# Reading a nanobody interface with a Xenorhabdus DUF4440 protein

The target, a DUF4440 domain-containing protein from Xenorhabdus: MVQESVAIFALLKNLEVSLHGKKRNNADWLNMVLHDDFLEISKSGYVYTKKDVFDVLTTEIKTNFQIFSKEFSMTFFDGNIALLTYQSYEIDRTGNPFNQALRSSIWQLSLTDQWQLRFHQGTLMPV

The starting nanobody: DVQLVESGGGLVQPGGSLRLSCAASGFTLNIDAMGWFRQAPGKEREFIGAIEILSGSTFYAVSVKGRFTISRDNSKNTLYLQMNSLRPEDTAVYYCAAGSYVSVKDSSYVYWGQGTLVTVSS

Backbone model:
Amino acid sequence: MVQESVAIFALLKNLEVSLHGKKRNNADWLNMVLHDDFLEISKSGYVYTKKDVFDVLTTEIKTNFQIFSKEFSMTFFDGNIALLTYQSYEIDRTGNPFNQALRSSIWQLSLTDQWQLRFHQGTLMPV
Amino acid sequence: DVQLVESGGGLVQPGGSLRLSCAASGFTLNIDAMGWFRQAPGKEREFIGAIEILSGSTFYAVSVKGRFTISRDNSKNTLYLQMNSLRPEDTAVYYCAAGSYVSVKDSSYVYWGQGTLVTVSS
Repeated sequence: MVQESVAIFALLKNLEVSLHGKKRNNADWLNMVLHDDFLEISKSGYVYTKKDVFDVLTTEIKTNFQIFSKEFSMTFFDGNIALLTYQSYEIDRTGNPFNQALRSSIWQLSLTDQWQLRFHQGTLMPV
Repeated sequence: DVQLVESGGGLVQPGGSLRLSCAASGFTLNIDAMGWFRQAPGKEREFIGAIEILSGSTFYAVSVKGRFTISRDNSKNTLYLQMNSLRPEDTAVYYCAAGSYVSVKDSSYVYWGQGTLVTVSS
């Protein structure tokens, strides 16, 4: 039980962090990782469905994107639902963190044993 | 236990190139970042650049951006620092570090190598 929980945490952290990087632009990967009923509330207060996120990320011009994450925590429910929380940030030219946001994600295990992102919300941290 | 061992330091002429290696072993689930720092004689330890292991995202100090490149070989568990267009002010002991997240502050990194000396001189 503890070993399985540790392995699931490592897996979900990897999937979550991959959404911050180059894989977010890959259509096949995105379609697999996002639950069909996925919903996001952005740190700017906008609501996006799976289709909205898919269309944005697969047409996004690849830039030097440098978002970082820390302080991951996971709560596991009934073996098939996990809440993942963490802090995201960027680093400015002088080395100071900015655009700090608290993040929560709900991951759901599918009937075919695939973990999929069901819900994501970001909240900007006060300056 | 986490062990970091740097290699590849040496003497190089201005304008030259050098590649440093950091062999890593014993990683735990809480190690998500690796970075490079350097310390010249009489100076404070300076951040060079870092990588978030899972995403591959990097950040570089302004003083080395465009000249230095961090890369990682997952199959060999090795971090690299490719240093190009070297200048005398790049002379320092270079340290590999590991921690839970990317930061420019050395206090955020838990594990450190012994360092490898790079001398840029004609």

The site spanned a helical stretch of the target, including K13, N14 and V17, and strands bearing F68, S69, K70, Y89 and I91. The nanobody's CDR2 loop reached both regions, while CDR3 lay against the strands and D32 in CDR1 formed a salt bridge with target K13. Numbering runs sequentially along each chain and follows no antibody scheme.

Each step applied substitutions to the running best and was compared with it. All structures and outcomes here are computed predictions, with no experimental testing behind them.

## Loop positions around the target strands

Step 1 introduced E52D+Y101D, which was predicted to be strongly deleterious. Binder E52 had rested against target F68 and hydrogen-bonded to the backbone of target S69, while binder Y101 lay against target K70. The variant had no reliable pose. Aspartate may be too short to replace either side chain, although the two effects could not be separated.

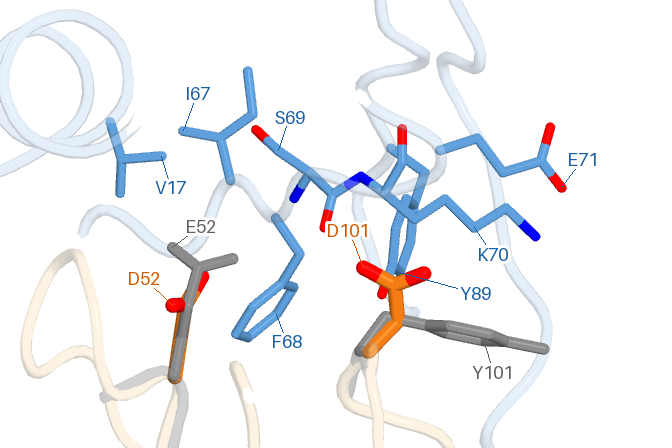
E52D+Y101D overlaid on the earlier pose near target F68, S69 and K70, with old side chains gray, new ones orange and target residues blue. Only one of the repeated predictions is pictured each time, with dashes for its possible hydrogen bonds; a bond that most other predictions lack is treated as absent in the text.

In step 2, E52N+Y101D was also predicted to be strongly deleterious, and the nanobody's placement was again uncertain. Asparagine can form hydrogen bonds but shares aspartate's short reach. Leaving position 52 uncharged did not rescue a design carrying Y101D.

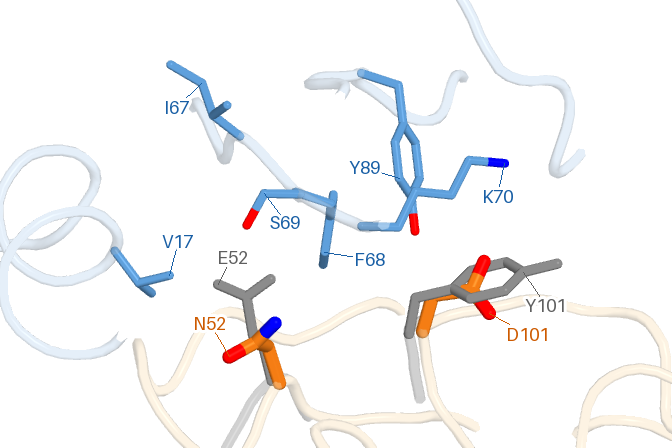
E52N+Y101D beside target F68, S69 and K70.

Step 3, E52D+K105Y, gave another strongly deleterious prediction. No dependable pose emerged, even with Y101 intact. Since binder K105 had made no stable contact with the target, shortening E52 seemed the likelier cause, though the new tyrosine could have contributed.

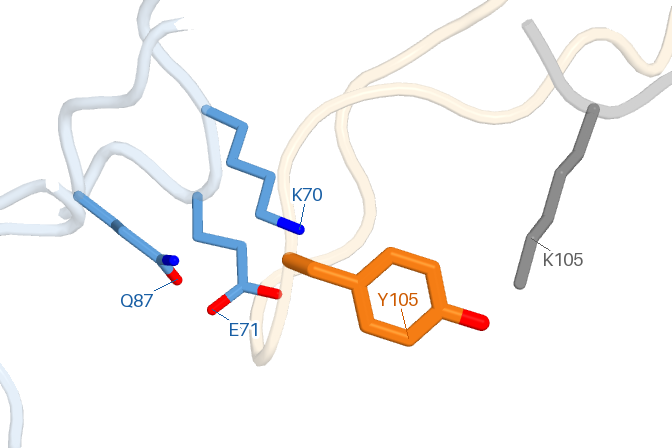
K105Y overlaid on the earlier pose near target K70, E71 and Q87.

## The CDR2 turn and the CDR3 surface

G56E+S108D, in step 4, was predicted to be beneficial and became the running best. Neither original residue had consistently touched the target, and D108 still did not. The new E56 grazed target K22, while binder L29 lost its packing against target V6. Attraction between glutamate and lysine could explain the gain, but neither substitution was tried alone. Both were carried forward.

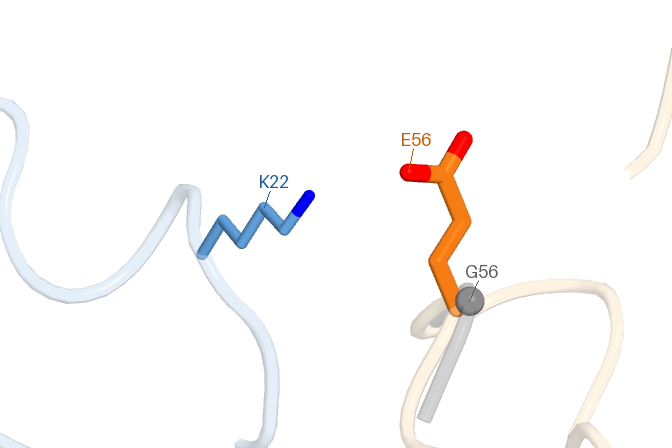
G56E beside target K22.

Step 5 combined Y101D+V102A and was predicted to be highly deleterious. Binder V102 had pressed against target F68 and made a backbone hydrogen bond to target Y89. Alanine could keep that bond in principle, but offers less nonpolar surface. Without a trustworthy pose, its share of the damage beside Y101D stayed unclear.

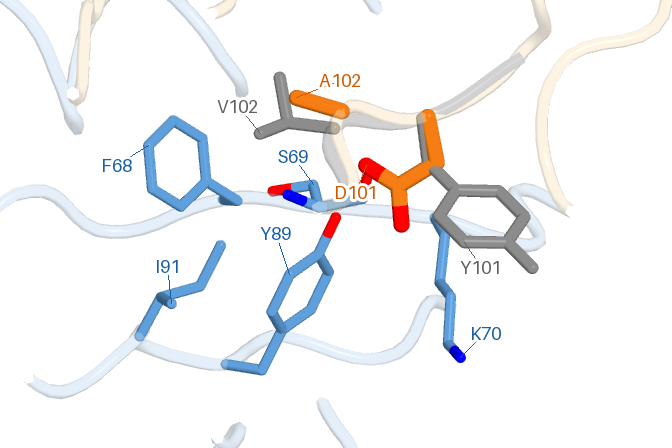
Y101D+V102A overlaid on the earlier pose near target F68, K70 and Y89.

For step 6, S57T+V104I, the prediction was deleterious. Binder T57 still contacted target Q66 and F68 but lacked serine's hydrogen bond to Q66, and I104 met target G95 as valine had. Binder Y101 gained contact with target Y89, while binder F59 and V62 lost target F68 and R93, respectively. The added bulk may have nudged the interface out of register.

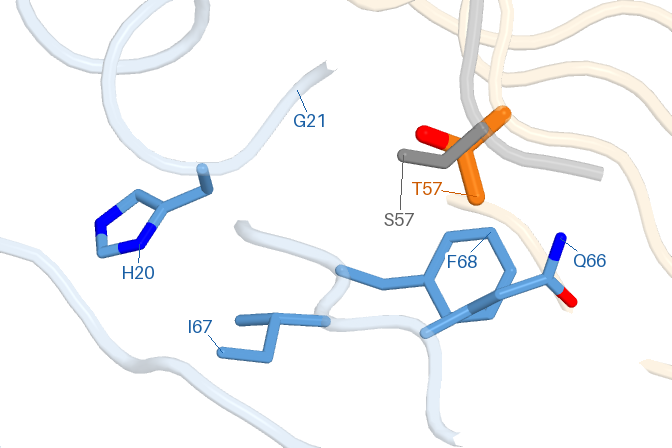
S57T among target Q66, I67 and F68.

Step 7 tried E56R+S57G, a pair predicted to be strongly deleterious. R56 made no lasting contact, plausibly because target K22 repelled its positive charge. G57 gave up the hydrogen bond and only brushed target Q66 and F68, and binder V62 again parted from target R93.

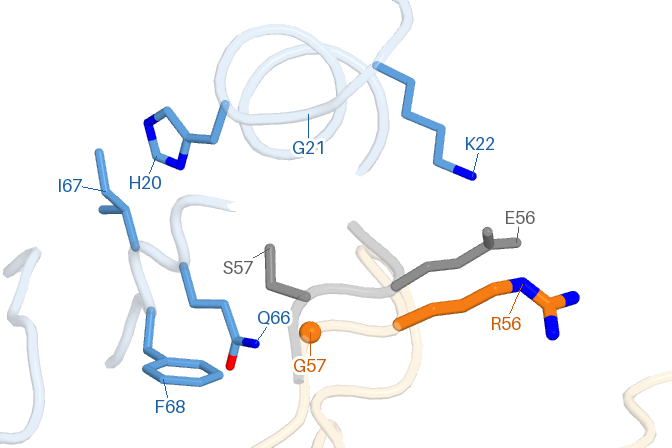
E56R+S57G near target K22, Q66 and F68.

## Where CDR2 meets the helix

In step 8, L54I+S55R was predicted to be highly deleterious. Binder L54 had leaned on target N14 and V17, with S55 skimming target V17, G21 and K22. The variant could not be placed reliably. Branching close to the backbone at 54, or a long positive side chain near target K22, might have disturbed the fit.

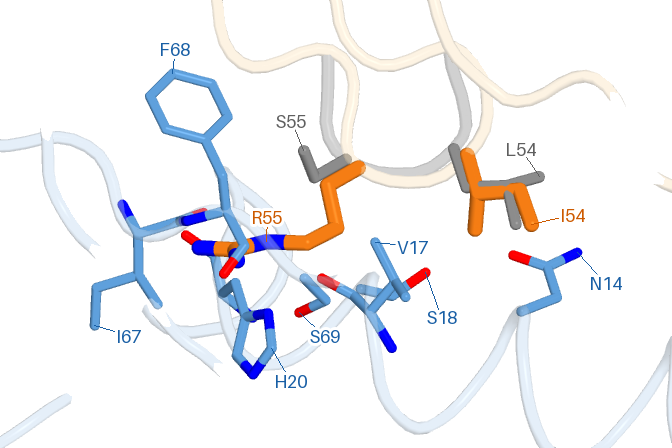
L54I+S55R overlaid on the earlier pose near target N14, V17 and S18.

E52D+S55T followed in step 9 and was predicted to be strongly deleterious. T55 settled against target V17, but D52 lost the hydrogen bond to the target S69 backbone and scarcely reached F68. Binder L54, F59 and V62 also lost their packing against target N14, F68 and R93, respectively. This supported the inference that position 52 needs glutamate's length, since its charge was unchanged.

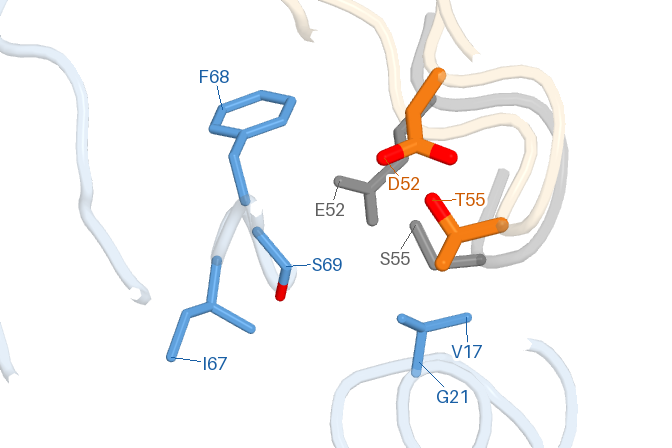
E52D+S55T beside target V17, F68 and S69.

## CDR1 and the strand-facing residues

Step 10 made three substitutions, L29K+Y101D+V102F, with a strongly deleterious predicted effect. Binder L29 had lightly touched target V6 and K13, so lysine there could have brought like charges together. Phenylalanine at 102 might have crowded target F68. No reliable pose was available to check either idea, and Y101D was again present.

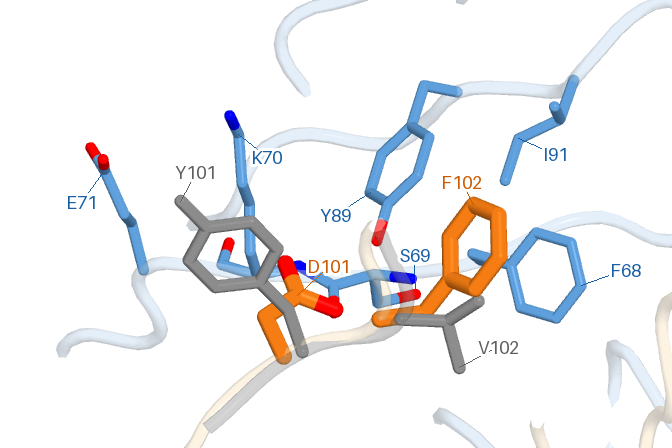
Y101D+V102F overlaid on the earlier pose near target F68, K70 and Y89.

The prediction for step 11, L29K+Y101D+V104L, was likewise strongly deleterious. Keeping V102 was not enough to secure a pose. Binder V104 had sat against target G95, but the accompanying substitutions obscured whether leucine could do the same.

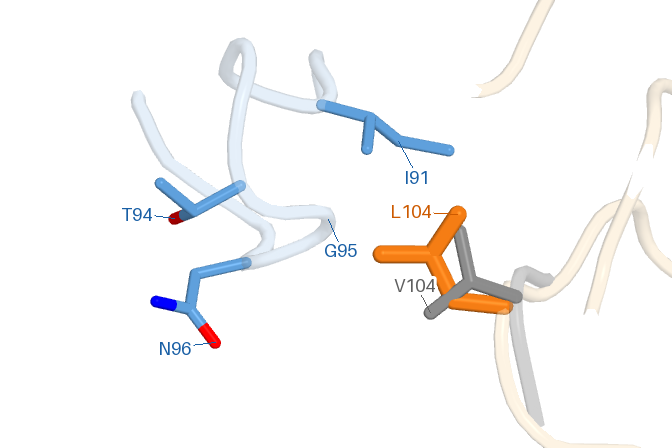
V104L overlaid on the earlier pose near target I91 and G95.

N30F+E52D+Y101D, step 12, was predicted to be highly deleterious, with the placement unresolved. Binder N30 had no persistent target contact, and an aromatic ring there did not offset the two aspartates. Although D101 might seem a natural partner for target K70, every design carrying it fared badly, suggesting that a ring against the lysine mattered more than an opposite charge.

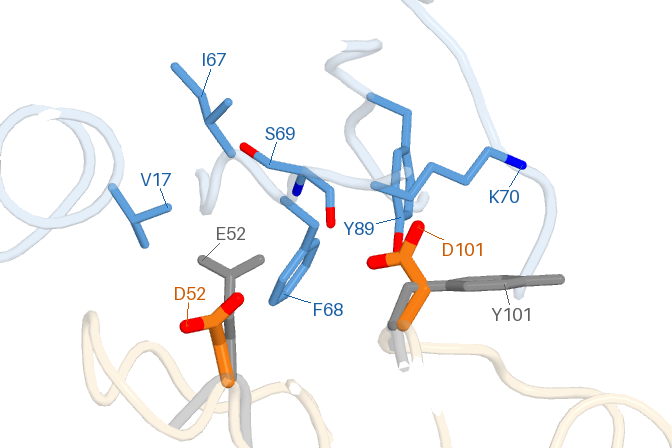
E52D+Y101D overlaid on the earlier pose near target F68, S69 and K70.

## The helix face and the aromatic contacts

Step 13 brought in L54E+S55H+F59L and was predicted to be strongly deleterious. H55 hydrogen-bonded to the target N14 backbone and packed against N14, V17 and S18, while E54 only grazed N14. Binder F59 had covered target F68, I91, D92 and G95, but leucine retained just I91. The new helix contacts apparently could not make up for the packing lost at 54 and 59.

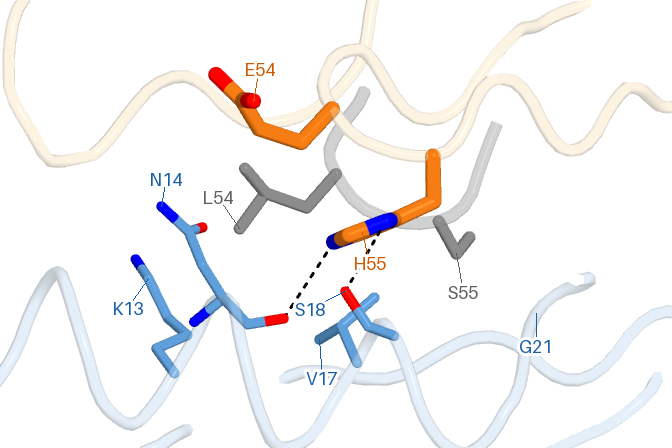
L54E+S55H beside target N14, V17 and S18.

Step 14 brought in L54E+S57N+Y101W and was predicted to be beneficial, so all three entered the running best. E54 kept leucine's contacts with target N14 and V17, and W101 kept tyrosine's with target K70. N57 exchanged the hydrogen bond to target Q66 for bonds to the backbones of target H20 and I67, while nestling against F65 and F68. Binder S55 also gained contact with target H20.

Asparagine's amide can both donate and accept hydrogen bonds, which may suit it to bridging the target's helix and neighboring loop. Still, the credit belonged to the trio. The result also showed that L54E, part of step 13, could be accommodated in different company.

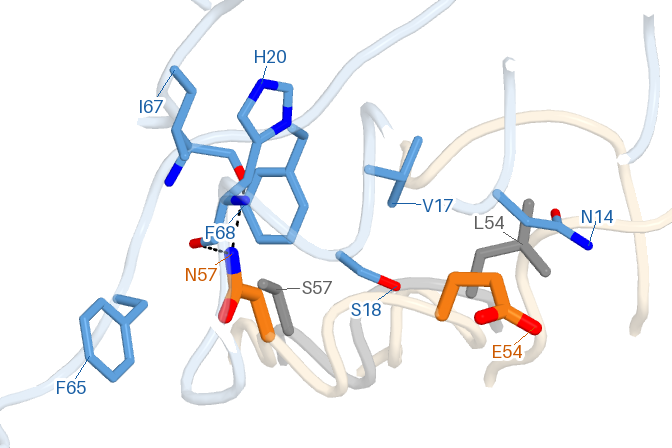
L54E+S57N among target N14, V17, H20 and I67.

In step 15, F59Y+W101F was predicted to be highly deleterious. Binder F59 had contacted target F68, I91 and D92, and W101 had contacted target K70. Both positions stayed aromatic, yet no convincing pose remained. The added hydroxyl at 59 or the smaller ring at 101 could have been responsible; the contacts did not settle which.

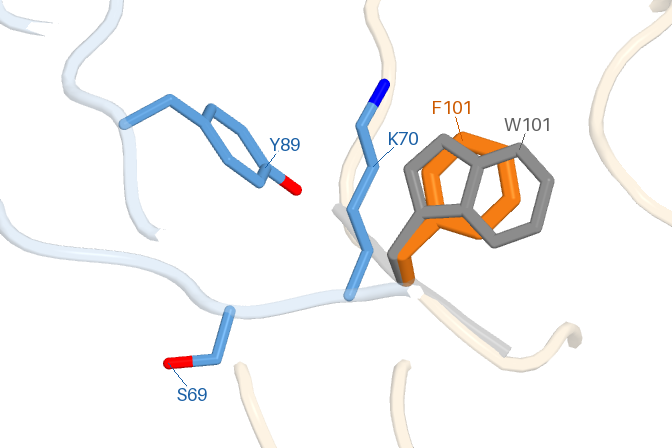
W101F overlaid on the earlier pose near target S69, K70 and Y89.

## The edges of the site

S55T+V104I, in step 16, was predicted to be deleterious. T55 kept target V17 but traded H20 for G21, and I104 stayed against target G95. Binder F59 gained target G95, while binder E52 lost target V17. Each substitution had appeared in an earlier unfavorable pair, hinting at little room for an extra methyl group, though neither was isolated.

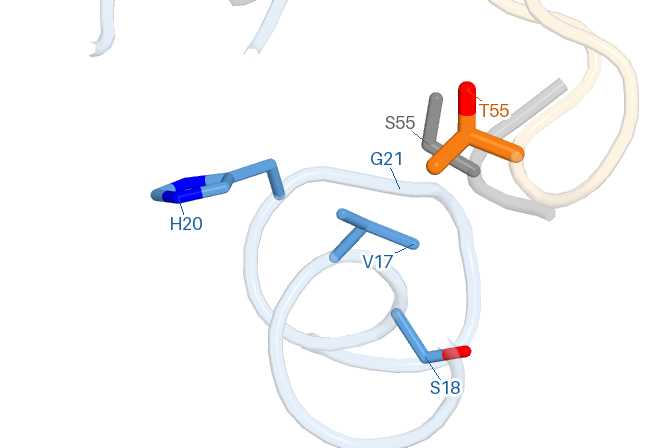
S55T near target V17, H20 and G21.

Step 17, L29T+S100D, was predicted to be neutral and was not carried forward. T29 gave up leucine's contact with target A10, binder position 100 stayed out of steady contact, and binder T58 gained a backbone hydrogen bond to target Q66. The leucine contact may have been minor, or its loss may have been offset.

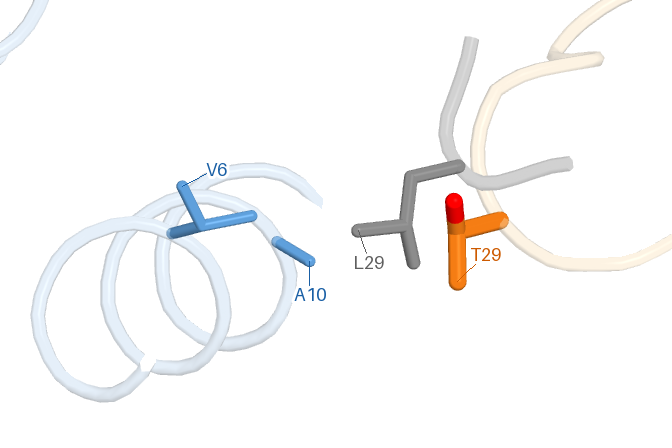
L29T near target V6 and A10.

## What this target asks of a binder

The best design overall came from step 14 and carried L54E+G56E+S57N+Y101W+S108D. Relative to the start, this set was predicted to be strongly beneficial, with a confidently modelled interface.

Its sequence: DVQLVESGGGLVQPGGSLRLSCAASGFTLNIDAMGWFRQAPGKEREFIGAIEIESENTFYAVSVKGRFTISRDNSKNTLYLQMNSLRPEDTAVYYCAAGSWVSVKDSDYVYWGQGTLVTVSS

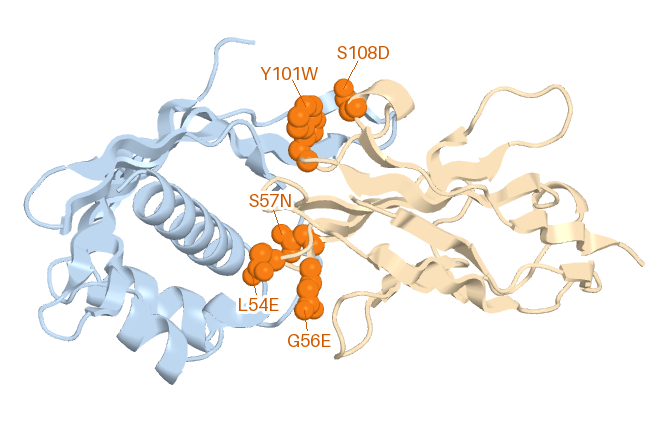
The whole final complex, with the target pale blue, the binder pale orange and side chains that differ from the start as orange spheres.

The predictions favor a binder that surrounds target F68, here with E52, N57, F59 and V102. Two of these also reach the target's backbone: a full-length glutamate at 52 bonds to S69, and an amide at 57 links H20 and I67. Along the strands, the preferred binder residues are phenylalanine at 59, valines at 102 and 104, and a large aromatic at 101 against target K70.

Along the helix, the predictions favor a side chain at 54 that can lie across target N14 and V17, as leucine and glutamate both did, beside a small serine at 55. Acidic residues suit the lysines there: in the best design, binder E56 formed a salt bridge with target K22, as did the never-varied D32 with target K13.

The predictions argue against shortening 52, placing aspartate at 101, putting arginine at 55 or 56, removing the side chain at 57 and replacing F59 with leucine or tyrosine. Because substitutions always came in groups, each of these preferences remains an inference.